Side-chain swaps in a minibinder against a Bacteroides DUF1573 protein

The target is a DUF1573 domain-containing protein from Bacteroides.

Target sequence: MISENLIDLGEFFLTIPQHCTFTLKNVGDDLLVIDDVITSCGCTSVVYSREPVQPGKSLDLAVTYKADHPEHFNKTITVYCNVPDSPLQLKITGDAQ

Starting binder: SSANLSPAEKAALRRRLRREVKKMIGMTKKKLEELGGEGAEIMAKVEAMEEENDEEMDEAQLRAKKQKLAQYQDEADSMLERRKRRRAKKAKNQ

Backbone model:
């Protein structure tokens, strides 16, 4: 289970990288294993532990977004893991200026 | 590291990647169906990807396919959001 699947970063200046965190909680009975995390462009980076997550524990996906031009954006982070609903899709949105 | 995988482990990895590609194609097609005609060009590309023989692809090719599908999903999302904004603006102006 994920705490939130969309984070709006709001308005920000291009020179300031934005940071946010998605939290995945293992609500199942088995270890949660992250197989891969895919982003659509180099403007979005994700740092996360590949260590299996015990039942009842959580994993943080630390996201950094750095825009290279003014834009309203929608970017998807796709998380492949060993759950039936995989892949999980997370979104960030915002207005870089 | 993945560089030290046995032949059996490499085969298992490719099987996982093929399953992931198939799931991603399905998710992408659902999103493009919501777009209708605006998504037709991308849908044709995704359908062509669906017809490829994934069993002949190595790890790098399968990962590239996953990356391309992620790009198509973002493009579809951008189109859906622009449509939503147009409809909201039209409603406000009525």
């Amino acid at each position: 289970m994920i705490s939130e699947n969309l984070i709006d970063l709001g308005e920000f200046f291009l020179t300031i990288p934005q940071h946010c965190t998605f939290t995945l909680k293992n609500v199942g009975d088995d270890l949660l294993v992250i197989d891969d995390v895919i982003t659509s462009c180099g403007c979005t980076s994700v740092v996360y532990s590949r260590e299996p997550v015990q039942p009842g524990k959580s994993l943080d996906l630390a996201v950094t977004y750095k825009a290279d031009h003014p834009e309203h954006f929608n970017k998807t982070i796709t998380v492949y893991c060993n759950v039936p609903d995989s892949p999980l899709q997370l979104k960030i949105t915002g207005d870089a200026q | 590291s993945s560089a030290n995988l046995s032949p059996a482990e490499k085969a298992a990895l490719r099987r996982r990647l093929r399953r992931e590609v198939k799931k991603m194609i399905g998710m992408t097609k659902k999103k493009l169906e919501e777009l209708g005609g605006e998504g037709a060009e991308i849908m044709a590309k995704v359908e062509a990807m669906e017809e490829e023989n994934d069993e002949e692809m190595d790890e790098a090719q399968l990962r590239a396919k996953k990356q391309k599908l992620a790009q198509y999903q973002d493009e579809a999302d951008s189109m859906l959001e622009r449509r939503k904004r147009r409809r909201a603006k039209k409603a406000k102006n009525q």

All structures and effects on binding described here come from computational prediction, and none has been measured.

Step 1. A70L, binder against the target: no predicted change from the starting design. A70, in the binder's third helix, rests against target S40. Leucine reaches further, adding target I38, T39 and T76, but binder Q67 loses its hydrogen bond to the target's T39 backbone. The gain and the loss may cancel. The starting design remains the incumbent, the best so far.

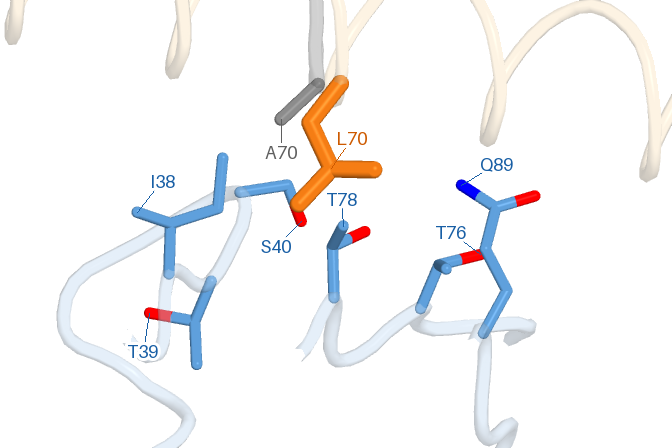
A70L near target I38, T39, S40 and T76, with the old side chain in gray, the new one in orange and target residues in blue. Dashes in these pictures mark polar contacts in a single prediction; the text counts only contacts that most of the models share.

Step 2. Owing to E20I, the modelled complex weakens sharply. E20, in the binder's first helix, lies against target Y80 and close to the like charge of target D35. Removing that repulsion might seem helpful, but the variant cannot be placed on the target with confidence. A branched, purely nonpolar side chain may be a poor partner for this partly polar spot. The swap is dropped.

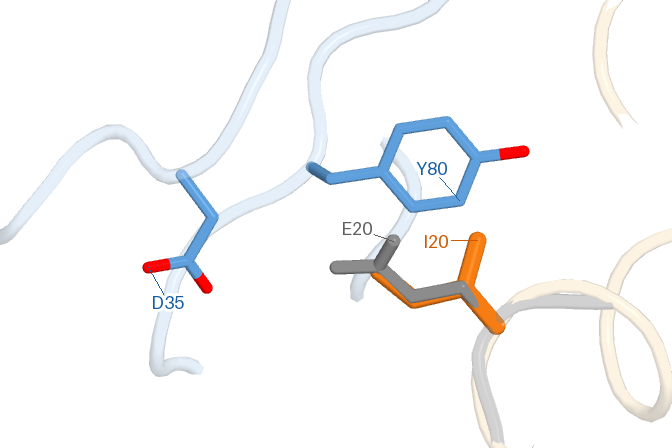
E20I laid onto the earlier design's pose, with target D35 and Y80.

Step 3. The prediction suggests that R16H leaves affinity for the target far lower than before. R16, one turn earlier in the first helix, leans on target D35 and forms a salt bridge with it. With histidine, no reliable binding arrangement emerges. Histidine is shorter and mostly uncharged at neutral pH, so it probably cannot replace that bridge. R16 stays.

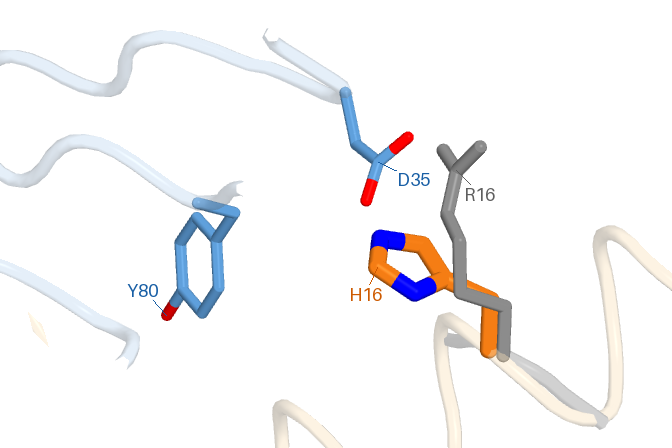
R16H laid onto the earlier design's pose, with target D35 and Y80.

Step 4. For the R16Q variant, predicted affinity relative to the incumbent falls. Glutamine is flexible and can form hydrogen bonds, but it offers target D35 no positive charge, and the binder's placement is again uncertain. The drop is smaller than with histidine, though both results point to a need for the salt bridge. The swap is set aside.

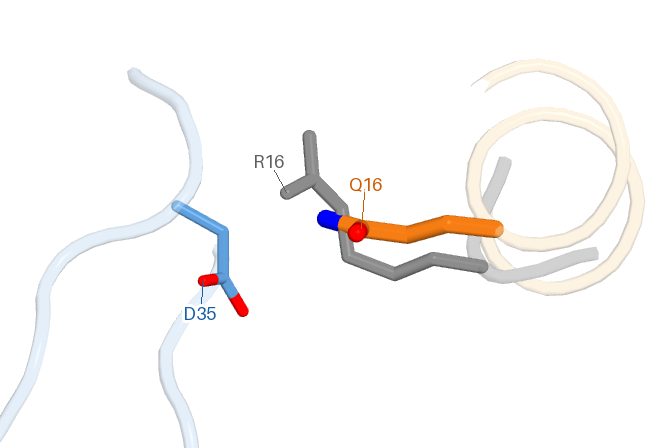
R16Q beside target D35.

Step 5. Checked in silico, Q67K looks like a binder downgrade. Q67, in the third helix, hydrogen bonds to the backbone of target T39 and S40, where a strand runs into a loop. Its amide can both donate and accept hydrogen bonds, whereas lysine only donates and brings a charge. That mismatch may be responsible, but the variant's pose is too uncertain to confirm it. Q67 is retained.

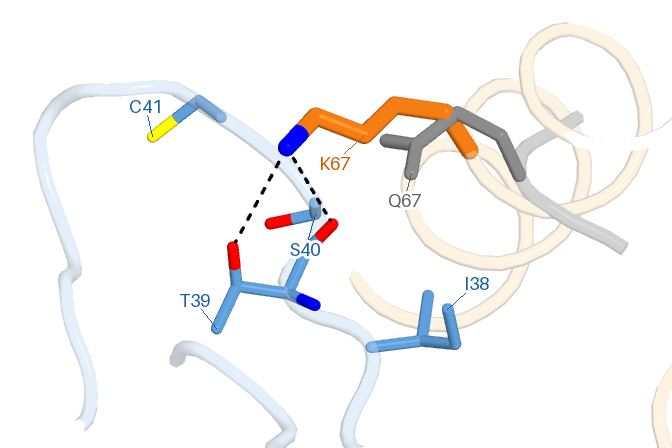
Q67K with target I38, T39, S40 and C41.

Step 6. Introducing S78N into the binder increases its predicted affinity for the target. S78, in the third helix, has no lasting contact with the target. Asparagine extends a little further and hydrogen bonds to target N74, a natural pairing of two amides. The new bond apparently outweighs the loss of one between binder Q73 and target Q89. The S78N design becomes the incumbent.

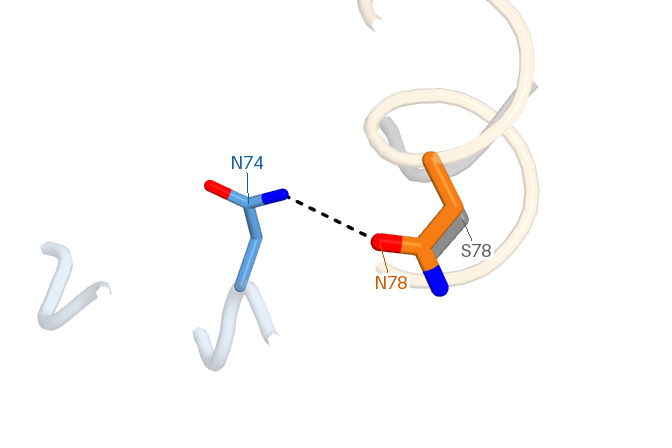
Binder S78N beside target N74.

Step 7. M27R, binder against the target: a large predicted regression from the incumbent. M27, in the first helix, sits against target P87 and Q89, and with arginine there is no dependable pose. A proline ring offers a nonpolar surface and nothing to balance a charge, which likely makes it a poor neighbour for arginine. M27 stays.

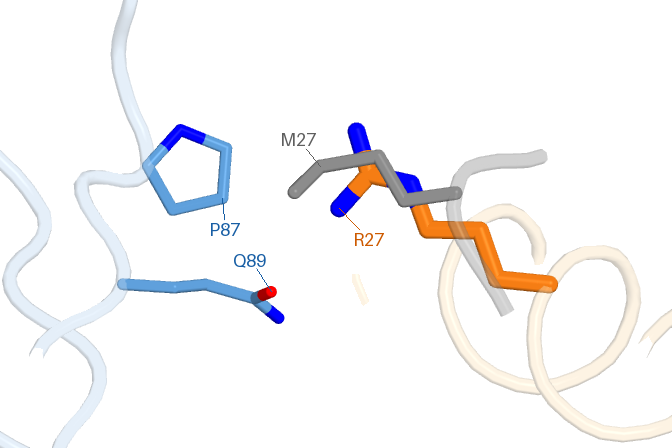
M27R with target P87 and Q89.

Step 8. With K23S, the modelled complex weakens greatly. K23 reaches from the first helix to a target loop, hydrogen bonding to the backbone of P84 and S86 while lying along S86 and P87. The serine variant finds no convincing position on the target. Serine can donate a hydrogen bond, but is probably far too short to span this gap. The incumbent stands.

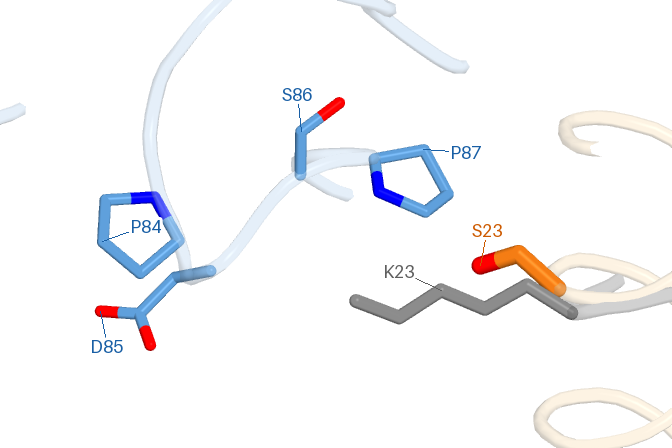
K23S beside the target loop of P84, D85, S86 and P87.

Step 9. The prediction suggests that K23H leaves affinity much lower than before. Histidine is larger than serine, yet the pose is again unresolved. The two results suggest that the target's P84 to P87 loop wants what lysine supplies: a long, flexible chain with a charged tip that can reach backbone carbonyls. K23 is kept.

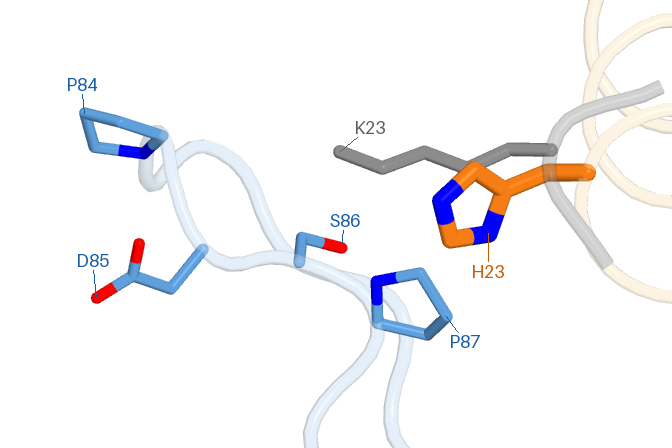
K23H with target P84, D85, S86 and P87.

Step 10. For the Q71R variant, computed affinity relative to the incumbent falls. Q71, in the third helix, only grazes target S40. Arginine makes fuller contact there, but binder Q67 loses its hydrogen bond to the target's S40 backbone and binder K23 draws away from target S86. The bulkier side chain may shift how the binder sits, costing more than it gains locally. The swap is not kept.

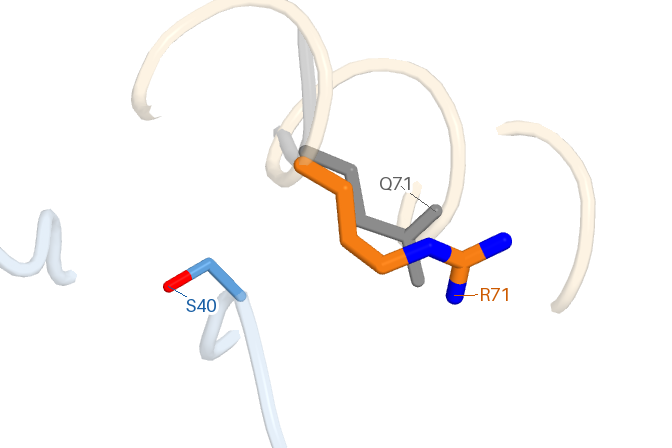
Q71R beside target S40.

Step 11. Checked together in silico, E20Y and K66L look like a binder upgrade. In the first helix, Y20 keeps the contact with target Y80 and replaces the repulsion from target D35 with packing and a hydrogen bond. It also bonds to the backbone of target C81. Tyrosine thus supplies a ring and a polar tip, both absent from the isoleucine of step 2. In the third helix, L66 gives up the salt bridge from K66 to target D36 but still covers target I38 and Y80, a greasy patch suited to leucine. Binder Q67 gains contact with target I38 and loses its bond to the S40 backbone. Neither swap is tested alone, so the credit cannot be divided. Both enter the incumbent.

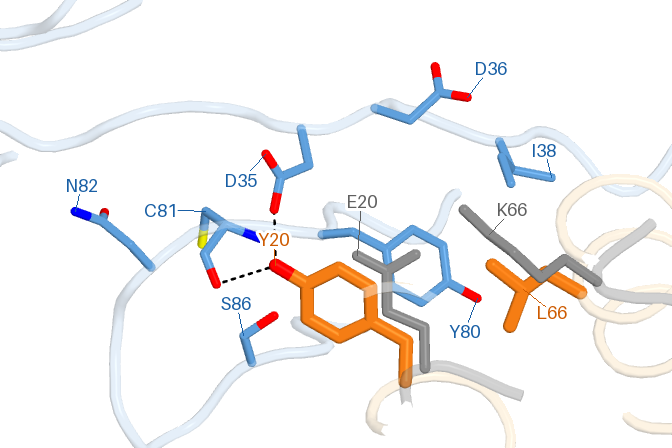
E20Y and K66L among target D35, D36, I38, Y80, C81, N82 and S86.

Step 12. Introducing M27I leaves the binder's predicted affinity about the same. Isoleucine keeps methionine's contact with target P87 but no longer reaches target Q89, while binder R63 picks up contact with target I38. Set beside the arginine of step 7, this suggests that nonpolar cover for P87 matters more than touching Q89. The incumbent keeps M27.

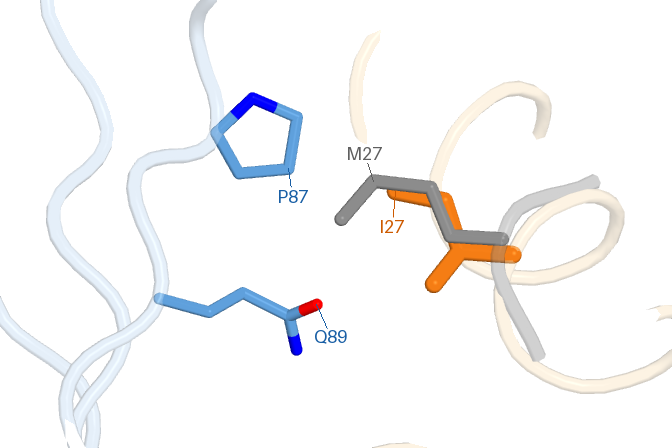
M27I with target P87 and Q89.

Step 13. R16Q, now in the binder carrying Y20, L66 and N78: a predicted regression from the incumbent. This time the variant can be placed, and glutamine merely brushes target D35, where arginine made close contact and a salt bridge. The hydrogen bond from binder Y20 to the same aspartate does not seem to make the charge pair dispensable. R16 stays.

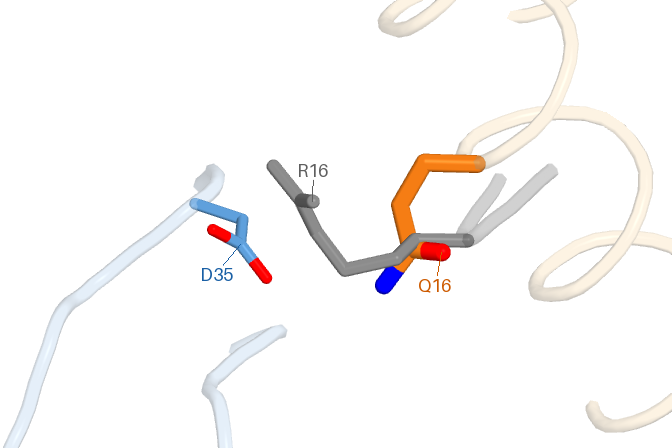
R16Q and target D35.

Step 14. Owing to M24G, the modelled complex weakens. M24, in the first helix, lies against target P87, and glycine has no side chain to fill that space. Binder L66 also loses contact with target I38. Lost nonpolar packing is a likely cause, and glycine's tendency to loosen a helix may contribute. The swap is dropped.

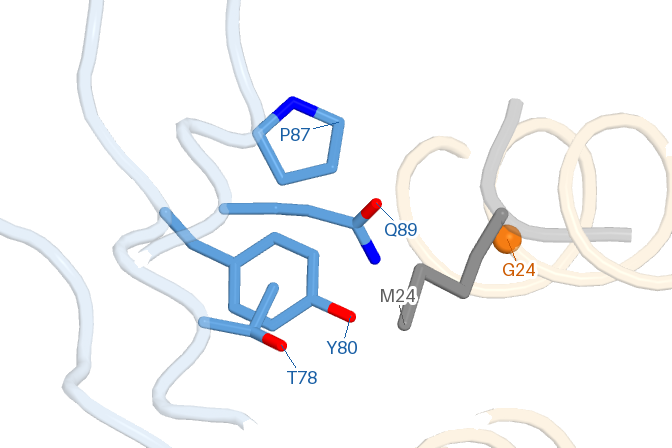
M24G with target T78, Y80, P87 and Q89.

Step 15. The prediction suggests that R63I and D74N together leave affinity far lower than before. Both lie in the binder's third helix. R63 forms a salt bridge with target D36, whereas isoleucine only skims target D36 and I38. D74 hydrogen bonds to target S40 and to the side chain and backbone of T76, and touches K75. The asparagine replacing it keeps only a contact with S40, perhaps because an amide accepts hydrogen bonds less well than a carboxylate. Binder A70 also parts from target S40, and binder E81 loses its bonds to target H72 and N74. The helix seems to loosen along its length, though neither swap can be blamed alone. Both are discarded.

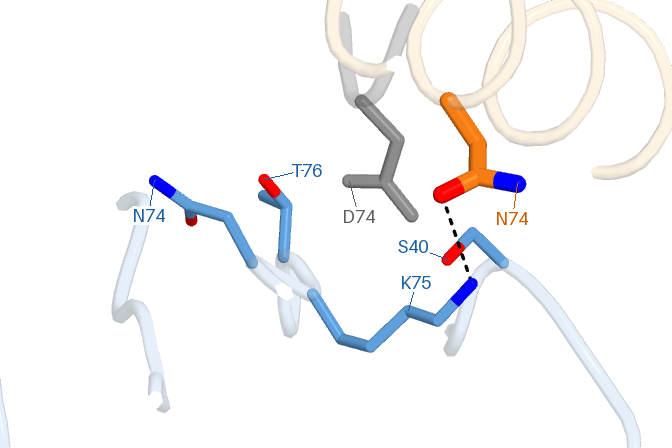
Binder D74N with target S40, N74, K75 and T76.

Step 16. For the L32I variant, predicted affinity relative to the incumbent rises. Neither leucine nor isoleucine at this first-helix position makes steady contact with the target. The only contact gained is between binder R63 and target I38, which also appeared in step 12 without benefit, so the contacts do not explain the result. A subtle change in the binder's own packing is possible. L32I joins the incumbent.

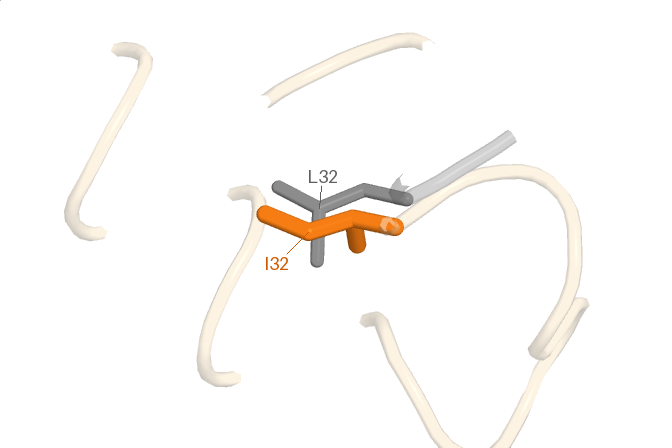
L32I, with no target residue close enough to draw.

Step 17. Checked in silico, I42L looks like a wash. The position is in the binder's second helix, and neither side chain engages the target. Exchanging two nonpolar residues of equal size appears to be tolerated here. The incumbent keeps I42.

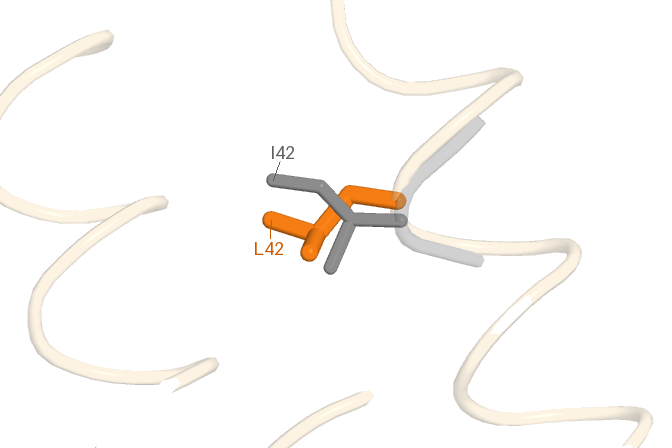
I42L, with no target residue near enough to show.

Step 18. Introducing E56A leaves the binder's predicted affinity essentially unchanged. E56 sits in a binder loop, and neither it nor alanine has a steady contact with the target. Its negative charge seems to matter little to the interface. The swap is not carried forward.

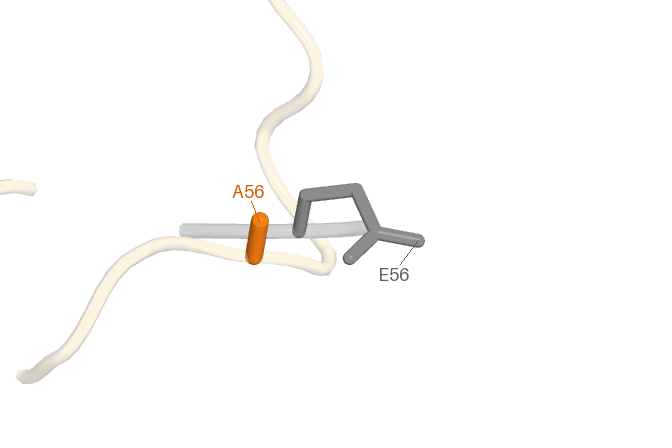
E56A, with no target residue within drawing range.

The best design overall is the incumbent from step 16, carrying E20Y, L32I, K66L and S78N. It is predicted to bind far better than the starting design, and its interface is modelled with confidence.

Final binder: SSANLSPAEKAALRRRLRRYVKKMIGMTKKKIEELGGEGAEIMAKVEAMEEENDEEMDEAQLRAKLQKLAQYQDEADNMLERRKRRRAKKAKNQ

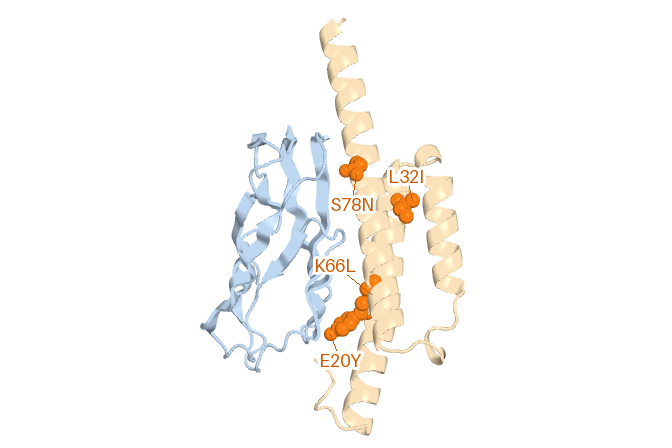
The final complex, with the target in pale blue, the binder in pale orange and the side chains that differ from the start as orange spheres.

The predictions favor a binder that meets this target with two helices, combining nonpolar packing with well-placed polar groups. On the first helix, they favor R16 for its salt bridge to target D35 and K23 for its reach to the backbone of target P84 and S86. Binder positions 24 and 27 want nonpolar side chains over target P87, with methionine or isoleucine serving at 27. Binder Y20 and L66, supported as a pair, cover target Y80 and I38, while the tyrosine hydrogen bonds to target D35 and the C81 backbone.

On the third helix, the predictions favor Q67 against the target's T39 backbone and N78 bonded to target N74. They also favor keeping R63 paired with target D36 and binder D74 bonded to target S40 and T76, though these two were only changed together. Binder Q73 with target Q89, and binder D77 with target K91, add polar contacts that were never tested directly. Isoleucine is preferred at binder position 32, for reasons that remain unclear.

The changes to avoid in the binder, by these predictions, are shorter, uncharged side chains at 16 and 23, isoleucine at 20, glycine at 24 and a positive charge at 27, 67 or 71. Extra bulk near target S40 brings no predicted gain at either 70 or 71, and in both cases the added contact comes with a lost hydrogen bond nearby.